# Nanobody variants against a bacterial ParE-like toxin domain-containing protein

Target sequence: MISRTTRTFWKHFDALPLVAQRQGIRAYALWRADPFHTSLHFKCVSDTHGVWSARIGLHWRALGTRDGDEVVWFWIGSHADYDRLL

Starting nanobody: EVQLVESGGGLVQAGGSLRLSCAASGFTVGLFYTGWYRQAPGKQRVVVASIDFLGNTKYSNSVKGRFTISRDNAKNTVYLQMNSLKPEDTAVYYCAKIFSFSLDYDDDPYVYWGQGTQVTVSS

In silico complex, binder last:
Amino acid sequence: MISRTTRTFWKHFDALPLVAQRQGIRAYALWRADPFHTSLHFKCVSDTHGVWSARIGLHWRALGTRDGDEVVWFWIGSHADYDRLL
Amino acid sequence: EVQLVESGGGLVQAGGSLRLSCAASGFTVGLFYTGWYRQAPGKQRVVVASIDFLGNTKYSNSVKGRFTISRDNAKNTVYLQMNSLKPEDTAVYYCAKIFSFSLDYDDDPYVYWGQGTQVTVSS
């Protein structure tokens, strides 16, 4: 599965606390090896816009648009902020 | 505030060596894709070496076998060891924070640049 990122994703990633950045890197390495690993909960959360969500530990989430085998990650943030987006 | 401060440039004879250093602040180098770009006079800025957050390195064909990128996460510093230098290596060398997970799939990532350090290789 191919991964791309937006400038907005990196703006959010840069703003995360260090522990969340480390968890994000570990989750990305796992997702690249096995996108459907059970701990990631990688799933469609908007069918109309092709938006998919991944879990990053208990407290963090990432969002991407998926088209076939390609995901463009556009957001990463806290679980609380994620709930307010959806 | 992100800062990248390059050092170690200078004038060197062909066949010589230089070691460039990039002291980074405002981010953790081991959590980002980082690298070295260079810009020769009248040319576009191009990547010469990169190292990802997993430690995987990549080199342009023109420097492969002669240049080595490395980092020291404890010092938050990225290095470029340049051996067997040639006059065509003359350029301003820039340390870079690269906003991508993979340069194989991202042709034109956003990049935050350092100020650059001049490397001049005389024949």
């Amino acid at each position: 599965m191919i991964s791309r990122t937006t400038r907005t994703f990196w703006k959010h990633f840069d703003a995360l606390p260090l522990v969340a950045q480390r968890q994000g890197i570990r989750a990305y390495a796992l997702w690249r090896a096995d996108p459907f690993h059970t701990s990631l909960h990688f799933k469609c959360v908007s069918d109309t816009h092709g938006v998919w969500s991944a879990r990053i530990g208990l407290h963090w989430r990432a969002l991407g648009t998926r088209d076939g085998d390609e995901v463009v990650w556009f957001w990463i943030g806290s679980h609380a902020d994620y709930d307010r987006l959806l | 505030e992100v800062q990248l401060v390059e050092s170690g440039g200078g004038l060197v004879q062909a066949g010589g060596s230089l070691r460039l250093s990039c002291a980074a602040s405002g981010f953790t180098v081991g959590l980002f894709y980082t690298g070295w770009y260079r810009q020769a006079p009248g040319k576009q800025r191009v990547v010469v070496a990169s190292i990802d957050f997993l430690g995987n390195t990549k080199y342009s064909n023109s420097v492969k076998g002669r240049f080595t990128i490395s980092r020291d996460n404890a010092k938050n510093t990225v290095y470029l060891q340049m051996n067997s230098l040639k006059p065509e290596d003359t350029a301003v060398y820039y340390c870079a924070k690269i906003f991508s997970f993979s340069l194989d799939y991202d042709d034109d990532p956003y990049v935050y640049w350092g100020q650059g350090t001049q490397v001049t290789v005389s024949s």

The site on this ParE-like protein combined helical residues, including Trp10, Phe13, Asp14, Ile25 and Tyr28, with a strand running from Ile2 to Thr5. All structures and outcomes were computed from models of the interface, not measured.

Each design was built on and compared with the template, the best design up to that point. Numbering is sequential along each chain, and residues below belong to the nanobody unless assigned to the target.

## Valine in place of Phe99

This CDR3 edit was predicted to diminish binding. Phe99 had rested against target Trp10 and formed a backbone hydrogen bond to it, whereas the valine design could not be placed reliably. The short, branched side chain probably covered too little of the indole ring.

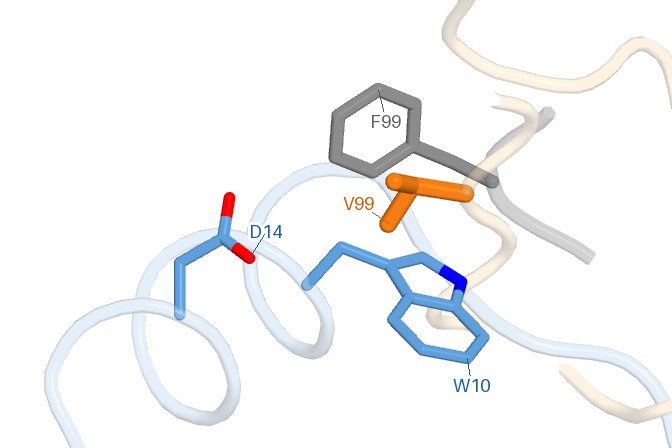
Valine (orange) in place of Phe99 (gray), overlaid on the template's pose, with target Trp10 and Asp14 (blue). Throughout, dashed lines are the polar contacts of just the one model drawn; the text goes by what most predictions agree on, which may be fewer bonds.

## Tyrosine in place of Phe32

With tyrosine at this CDR1 position, the design ranked far better and became the template. The ring still lay against target Trp10 and Phe13, and a hydrogen bond to target Asp14 appeared. The added hydroxyl evidently supplied a polar partner without sacrificing aromatic packing.

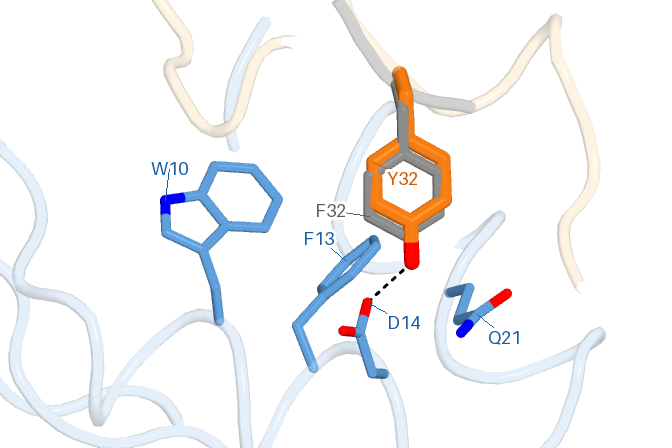
Tyrosine in place of Phe32, with target Trp10, Phe13, Asp14 and Gln21.

## Methionine in place of Ser100

Methionine here was predicted to be strongly deleterious. Ser100, in CDR3, had only grazed target Thr5 and Trp10, yet its replacement left no dependable binding mode. Those light contacts did not explain so large a loss.

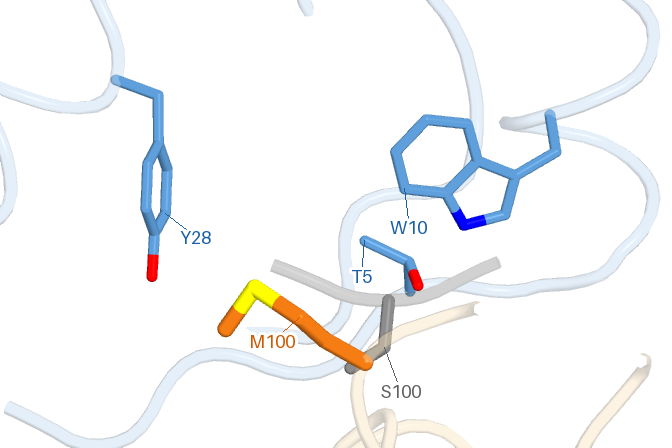
Methionine in place of Ser100, overlaid on the template's pose, with target Thr5, Trp10 and Tyr28.

## Isoleucine in place of Phe53, arginine in place of Ser100 and leucine in place of Phe101

The combination ranked far worse. In CDR2, Ile53 preserved the packing against target Ile25 and Tyr28, and Leu54 joined it at the latter. Arg100, like serine, made only marginal contact. Leu101 still met target Thr5, Trp10 and Tyr28 but no longer reached target Phe9, and Tyr105 lost its backbone hydrogen bond to target Arg4. CDR3 may have seated less well, although no edit could be blamed individually.

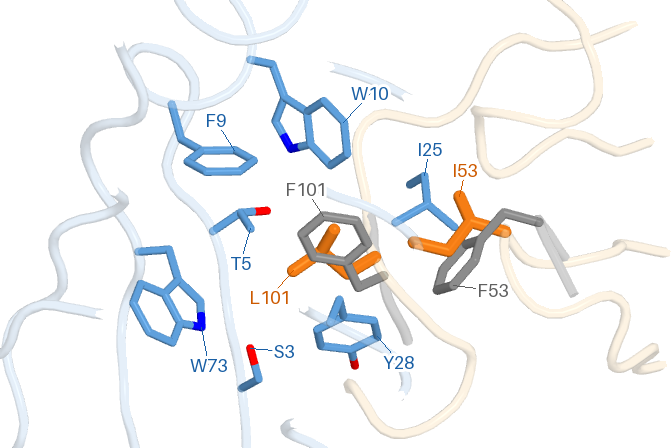
Leucine in place of Phe101 and isoleucine in place of Phe53, with target Thr5, Phe9, Trp10, Ile25 and Tyr28.

## Glutamine in place of Tyr32 and methionine in place of Phe101

This design was expected to be a much weaker binder, and its position on the target was uncertain. Both original rings had touched target Trp10, with Tyr32 also bonding to target Asp14. Flexible side chains presumably substituted poorly for one or both flat surfaces.

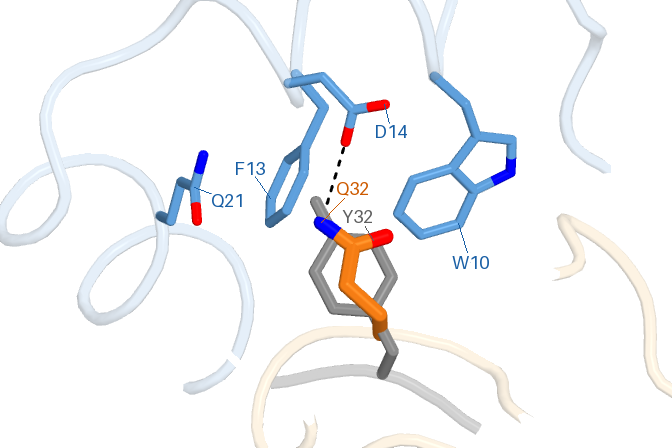
Glutamine in place of Tyr32, with target Trp10, Phe13, Asp14 and Gln21.

## Serine in place of Tyr105 and asparagine in place of Tyr110

Together, these CDR3 edits were predicted to diminish binding sharply. Ser105 kept the backbone hydrogen bond to target Arg4 but gave up the packing against target Ile2. Asn110 only brushed target Arg7, on which tyrosine had rested. Either loss of contact could have contributed.

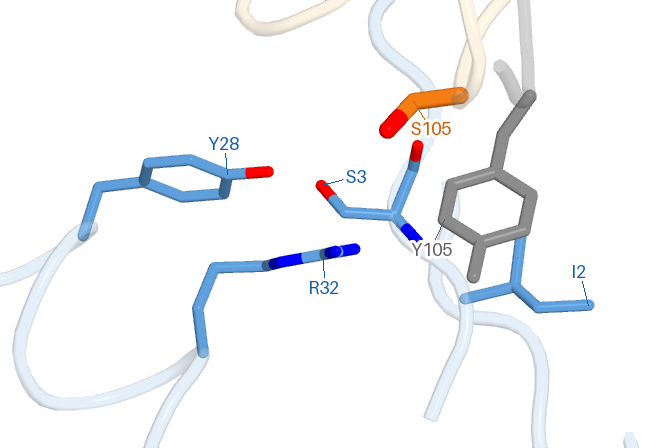
Serine in place of Tyr105, with target Ile2, Ser3, Tyr28 and Arg32.

## Valine in place of Tyr32

The valine design ranked far worse and yielded no trustworthy model of the complex. Valine has neither the ring that met target Trp10 and Phe13 nor the hydroxyl that reached target Asp14, which probably accounted for the decline.

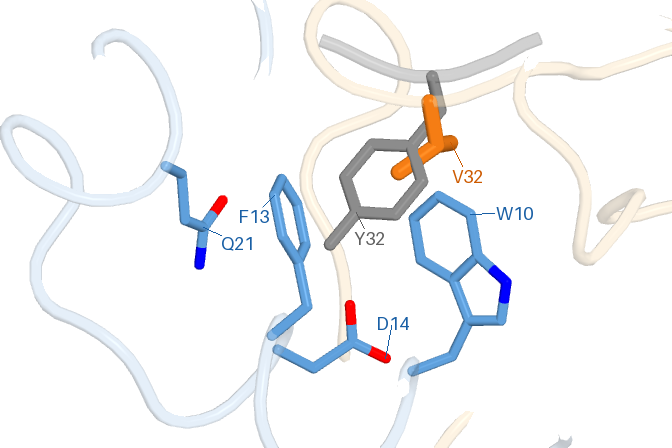
Valine in place of Tyr32, with target Trp10, Phe13, Asp14 and Gln21.

## Serine in place of Phe101

A much weaker binder was expected from this edit. Phe101 had nestled among target Thr5, Phe9, Trp10 and Tyr28, and with serine no convincing arrangement emerged. A small polar group would likely leave this largely aromatic patch unfilled.

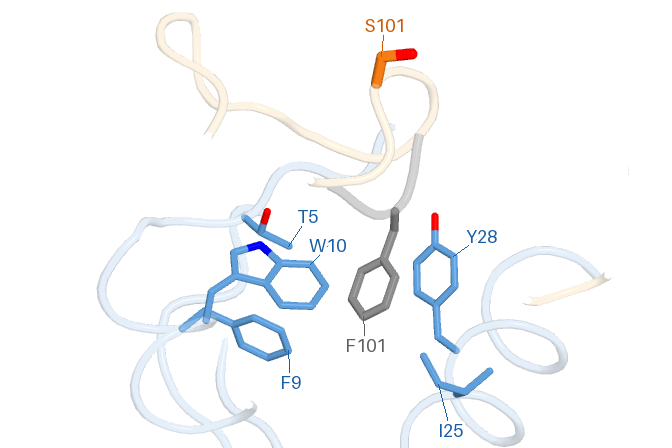
Serine in place of Phe101, overlaid on the template's pose, with target Thr5, Phe9, Trp10, Ile25 and Tyr28.

## Methionine in place of Tyr32 and serine in place of Tyr110

The pair was predicted to be highly deleterious, and the new contacts could not be assigned with confidence. One tyrosine had engaged target Trp10, Phe13 and Asp14, and the other target Arg7. The result fitted a preference for tyrosine at position 32, but did not separate the edits.

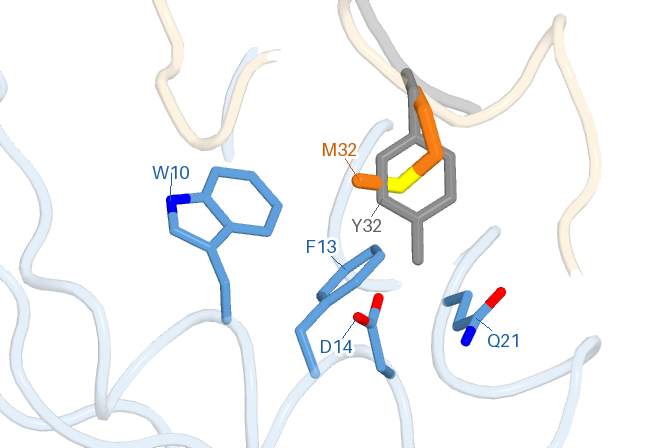
Methionine in place of Tyr32, with target Trp10, Phe13, Asp14 and Gln21.

## Methionine in place of Leu31 and aspartate in place of Tyr105

Jointly, these edits were predicted to boost binding, and both entered the template. In CDR1, Leu31 had touched target Gln21 and Arg22; the longer methionine added target Leu18 and Ile25. Asp105 retained tyrosine's contacts with target Ile2 and Arg4, while gaining a hydrogen bond to the backbone of target Ser3 and a salt bridge with target Arg32.

Nearby, Thr28 met target Leu18, and Asp106 formed a salt bridge with target Arg4. Broader packing, better charge pairing or both may have produced the gain.

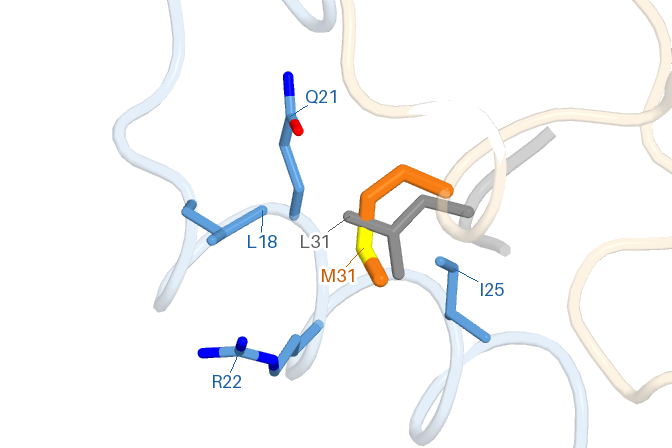
Methionine in place of Leu31, with target Leu18, Gln21, Arg22 and Ile25.

## Isoleucine in place of Phe53, tyrosine in place of Phe99 and tryptophan in place of Tyr110

This design ranked better and was carried forward as the template. Each new residue kept its predecessor's partners: target Ile25 and Tyr28 for Ile53, target Trp10 for Tyr99, and target Arg7 for Trp110. Leu54 gained contact with target Tyr28, while Asp105 lost its salt bridge to target Arg32. These shifts gave no clear explanation for the improvement.

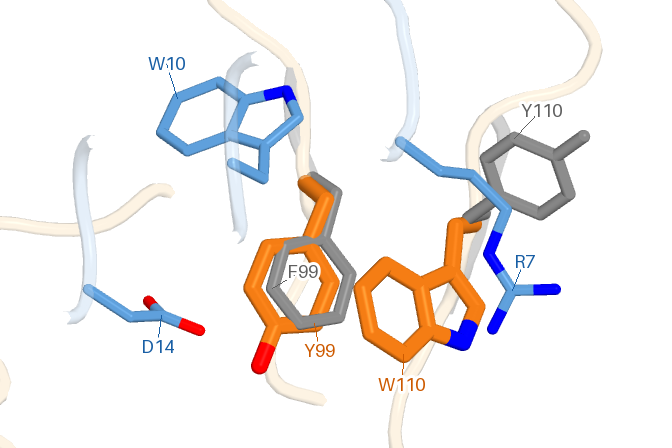
Tyrosine in place of Phe99 and tryptophan in place of Tyr110, with target Arg7, Trp10 and Asp14.

## Asparagine in place of Lys97, glycine in place of Ser100 and alanine in place of Asp105

Predicted binding was greatly diminished, and no reliable complex was obtained. The edits removed the charge that had paired Lys97 with target Asp14 and the carboxylate that had bonded to the backbone of target Ser3. Glycine may also have loosened CDR3, but the individual costs remained unresolved.

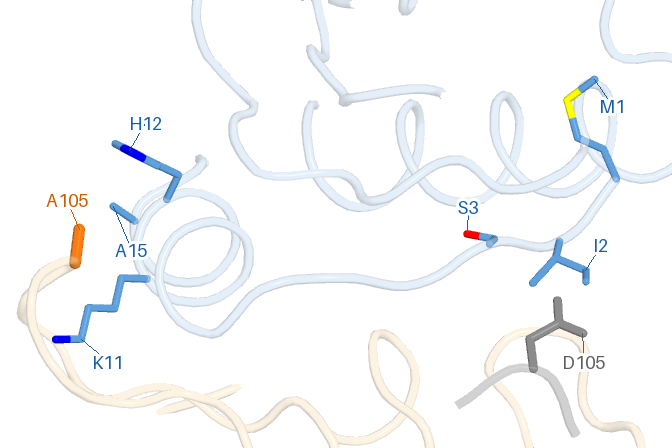
Alanine in place of Asp105, overlaid on the template's pose, with target residues including Met1, Ile2 and Ser3.

## Arginine in place of Tyr32 and histidine in place of Leu54

The resulting nanobody was expected to be a far weaker binder, with no well-defined placement. In the template, Tyr32 packed against target Trp10 and Phe13 and hydrogen-bonded to target Asp14 and Gln21, while Leu54 lay against target Tyr28 and Ala29. More polar replacements may have suited either packing surface poorly, despite arginine's potential to pair with aspartate.

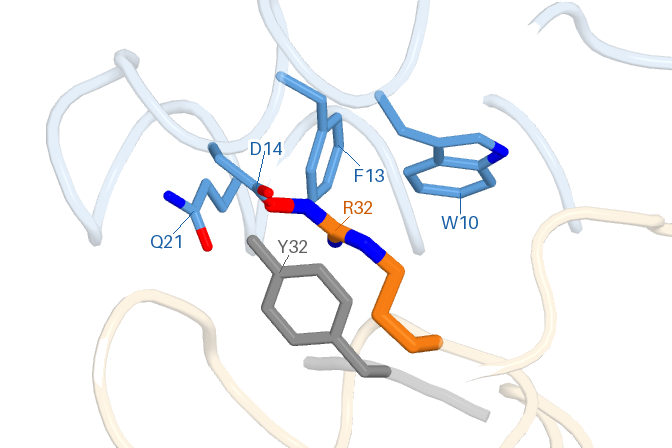
Arginine in place of Tyr32, with target Trp10, Phe13, Asp14 and Gln21.

## Tyrosine in place of Trp110

This reversion was predicted to be roughly neutral, and the template kept tryptophan. Either ring lay against target Arg7, suggesting that the larger one had contributed little to the gain when it was introduced alongside Ile53 and Tyr99.

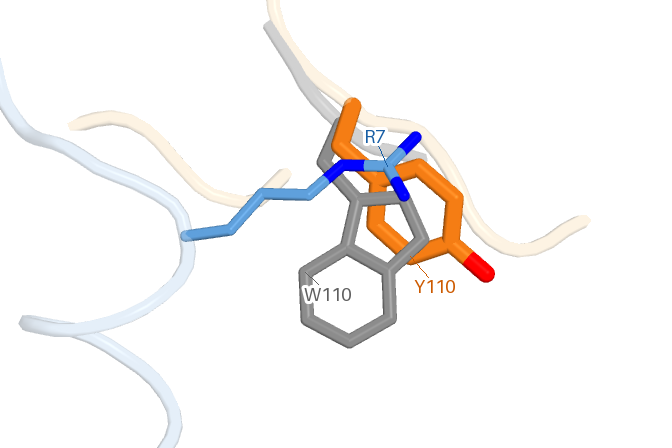
Tyrosine in place of Trp110, with target Arg7.

## Glycine in place of Ser102

Glycine at this CDR3 position ranked far worse. Serine had only skimmed target Tyr28 and Arg32, and glycine made no persistent contact. Although Tyr99 gained a hydrogen bond to target Asp14, Asp105 lost its contacts with target Ile2 and Ser3. Serine may therefore have helped hold the loop in shape along the target strand.

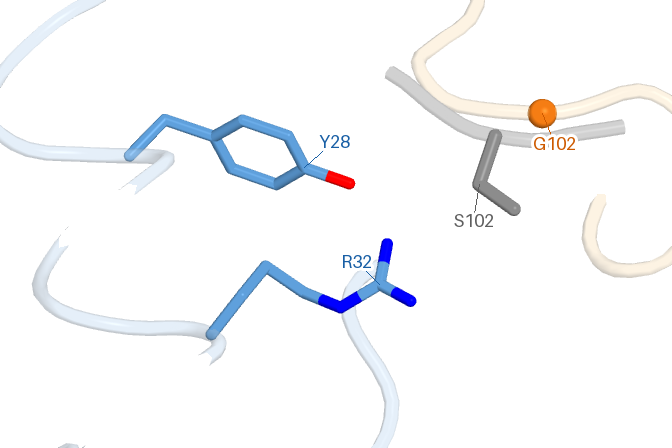
Glycine in place of Ser102, with target Tyr28 and Arg32.

## Tryptophan in place of Tyr99

The larger ring was predicted to be deleterious. Trp99 preserved the packing and backbone hydrogen bond with target Trp10 and added a hydrogen bond to target Asp14. However, Lys97 lost its salt bridge to that aspartate, and Asp105 its bond to target Ser3. The extra bulk may have disturbed interactions worth more than the one it added.

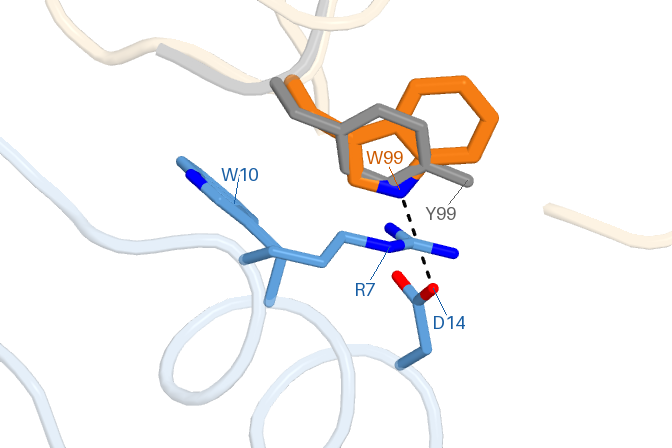
Tryptophan in place of Tyr99, with target Arg7, Trp10 and Asp14.

## The final design and the target's preferences

The best design carried Met31, Tyr32, Ile53, Tyr99, Asp105 and Trp110. It ranked far better than the starting nanobody, and its interface was predicted with confidence.

Final sequence: EVQLVESGGGLVQAGGSLRLSCAASGFTVGMYYTGWYRQAPGKQRVVVASIDILGNTKYSNSVKGRFTISRDNAKNTVYLQMNSLKPEDTAVYYCAKIYSFSLDDDDDPWVYWGQGTQVTVSS

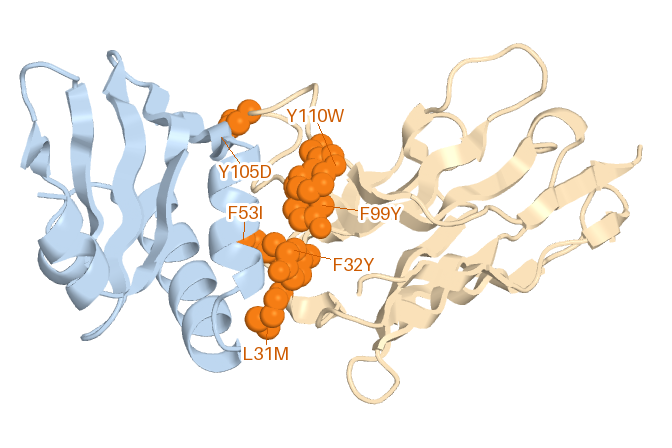
The final complex, with the target pale blue, the nanobody pale orange and side chains differing from the start as orange spheres.

The predictions favored aromatic side chains around target Trp10: tyrosine at position 32, whose hydroxyl also reached target Asp14, phenylalanine at 101, and a single ring at 99, where both valine and tryptophan ranked worse. Lys97 supplied a positive partner for target Asp14.

Around this core, the preferred design placed hydrophobic Met31, Ile53 and Leu54 against the target's helical surface and Asp105 along its strand, although these positions were only edited in combination. Tyrosine and tryptophan served about equally at 110.

The predictions argued against removing the core rings, placing methionine at 100 or glycine at 102 despite the sparse contacts there, and adding a hydrogen bond at the expense of neighboring interactions.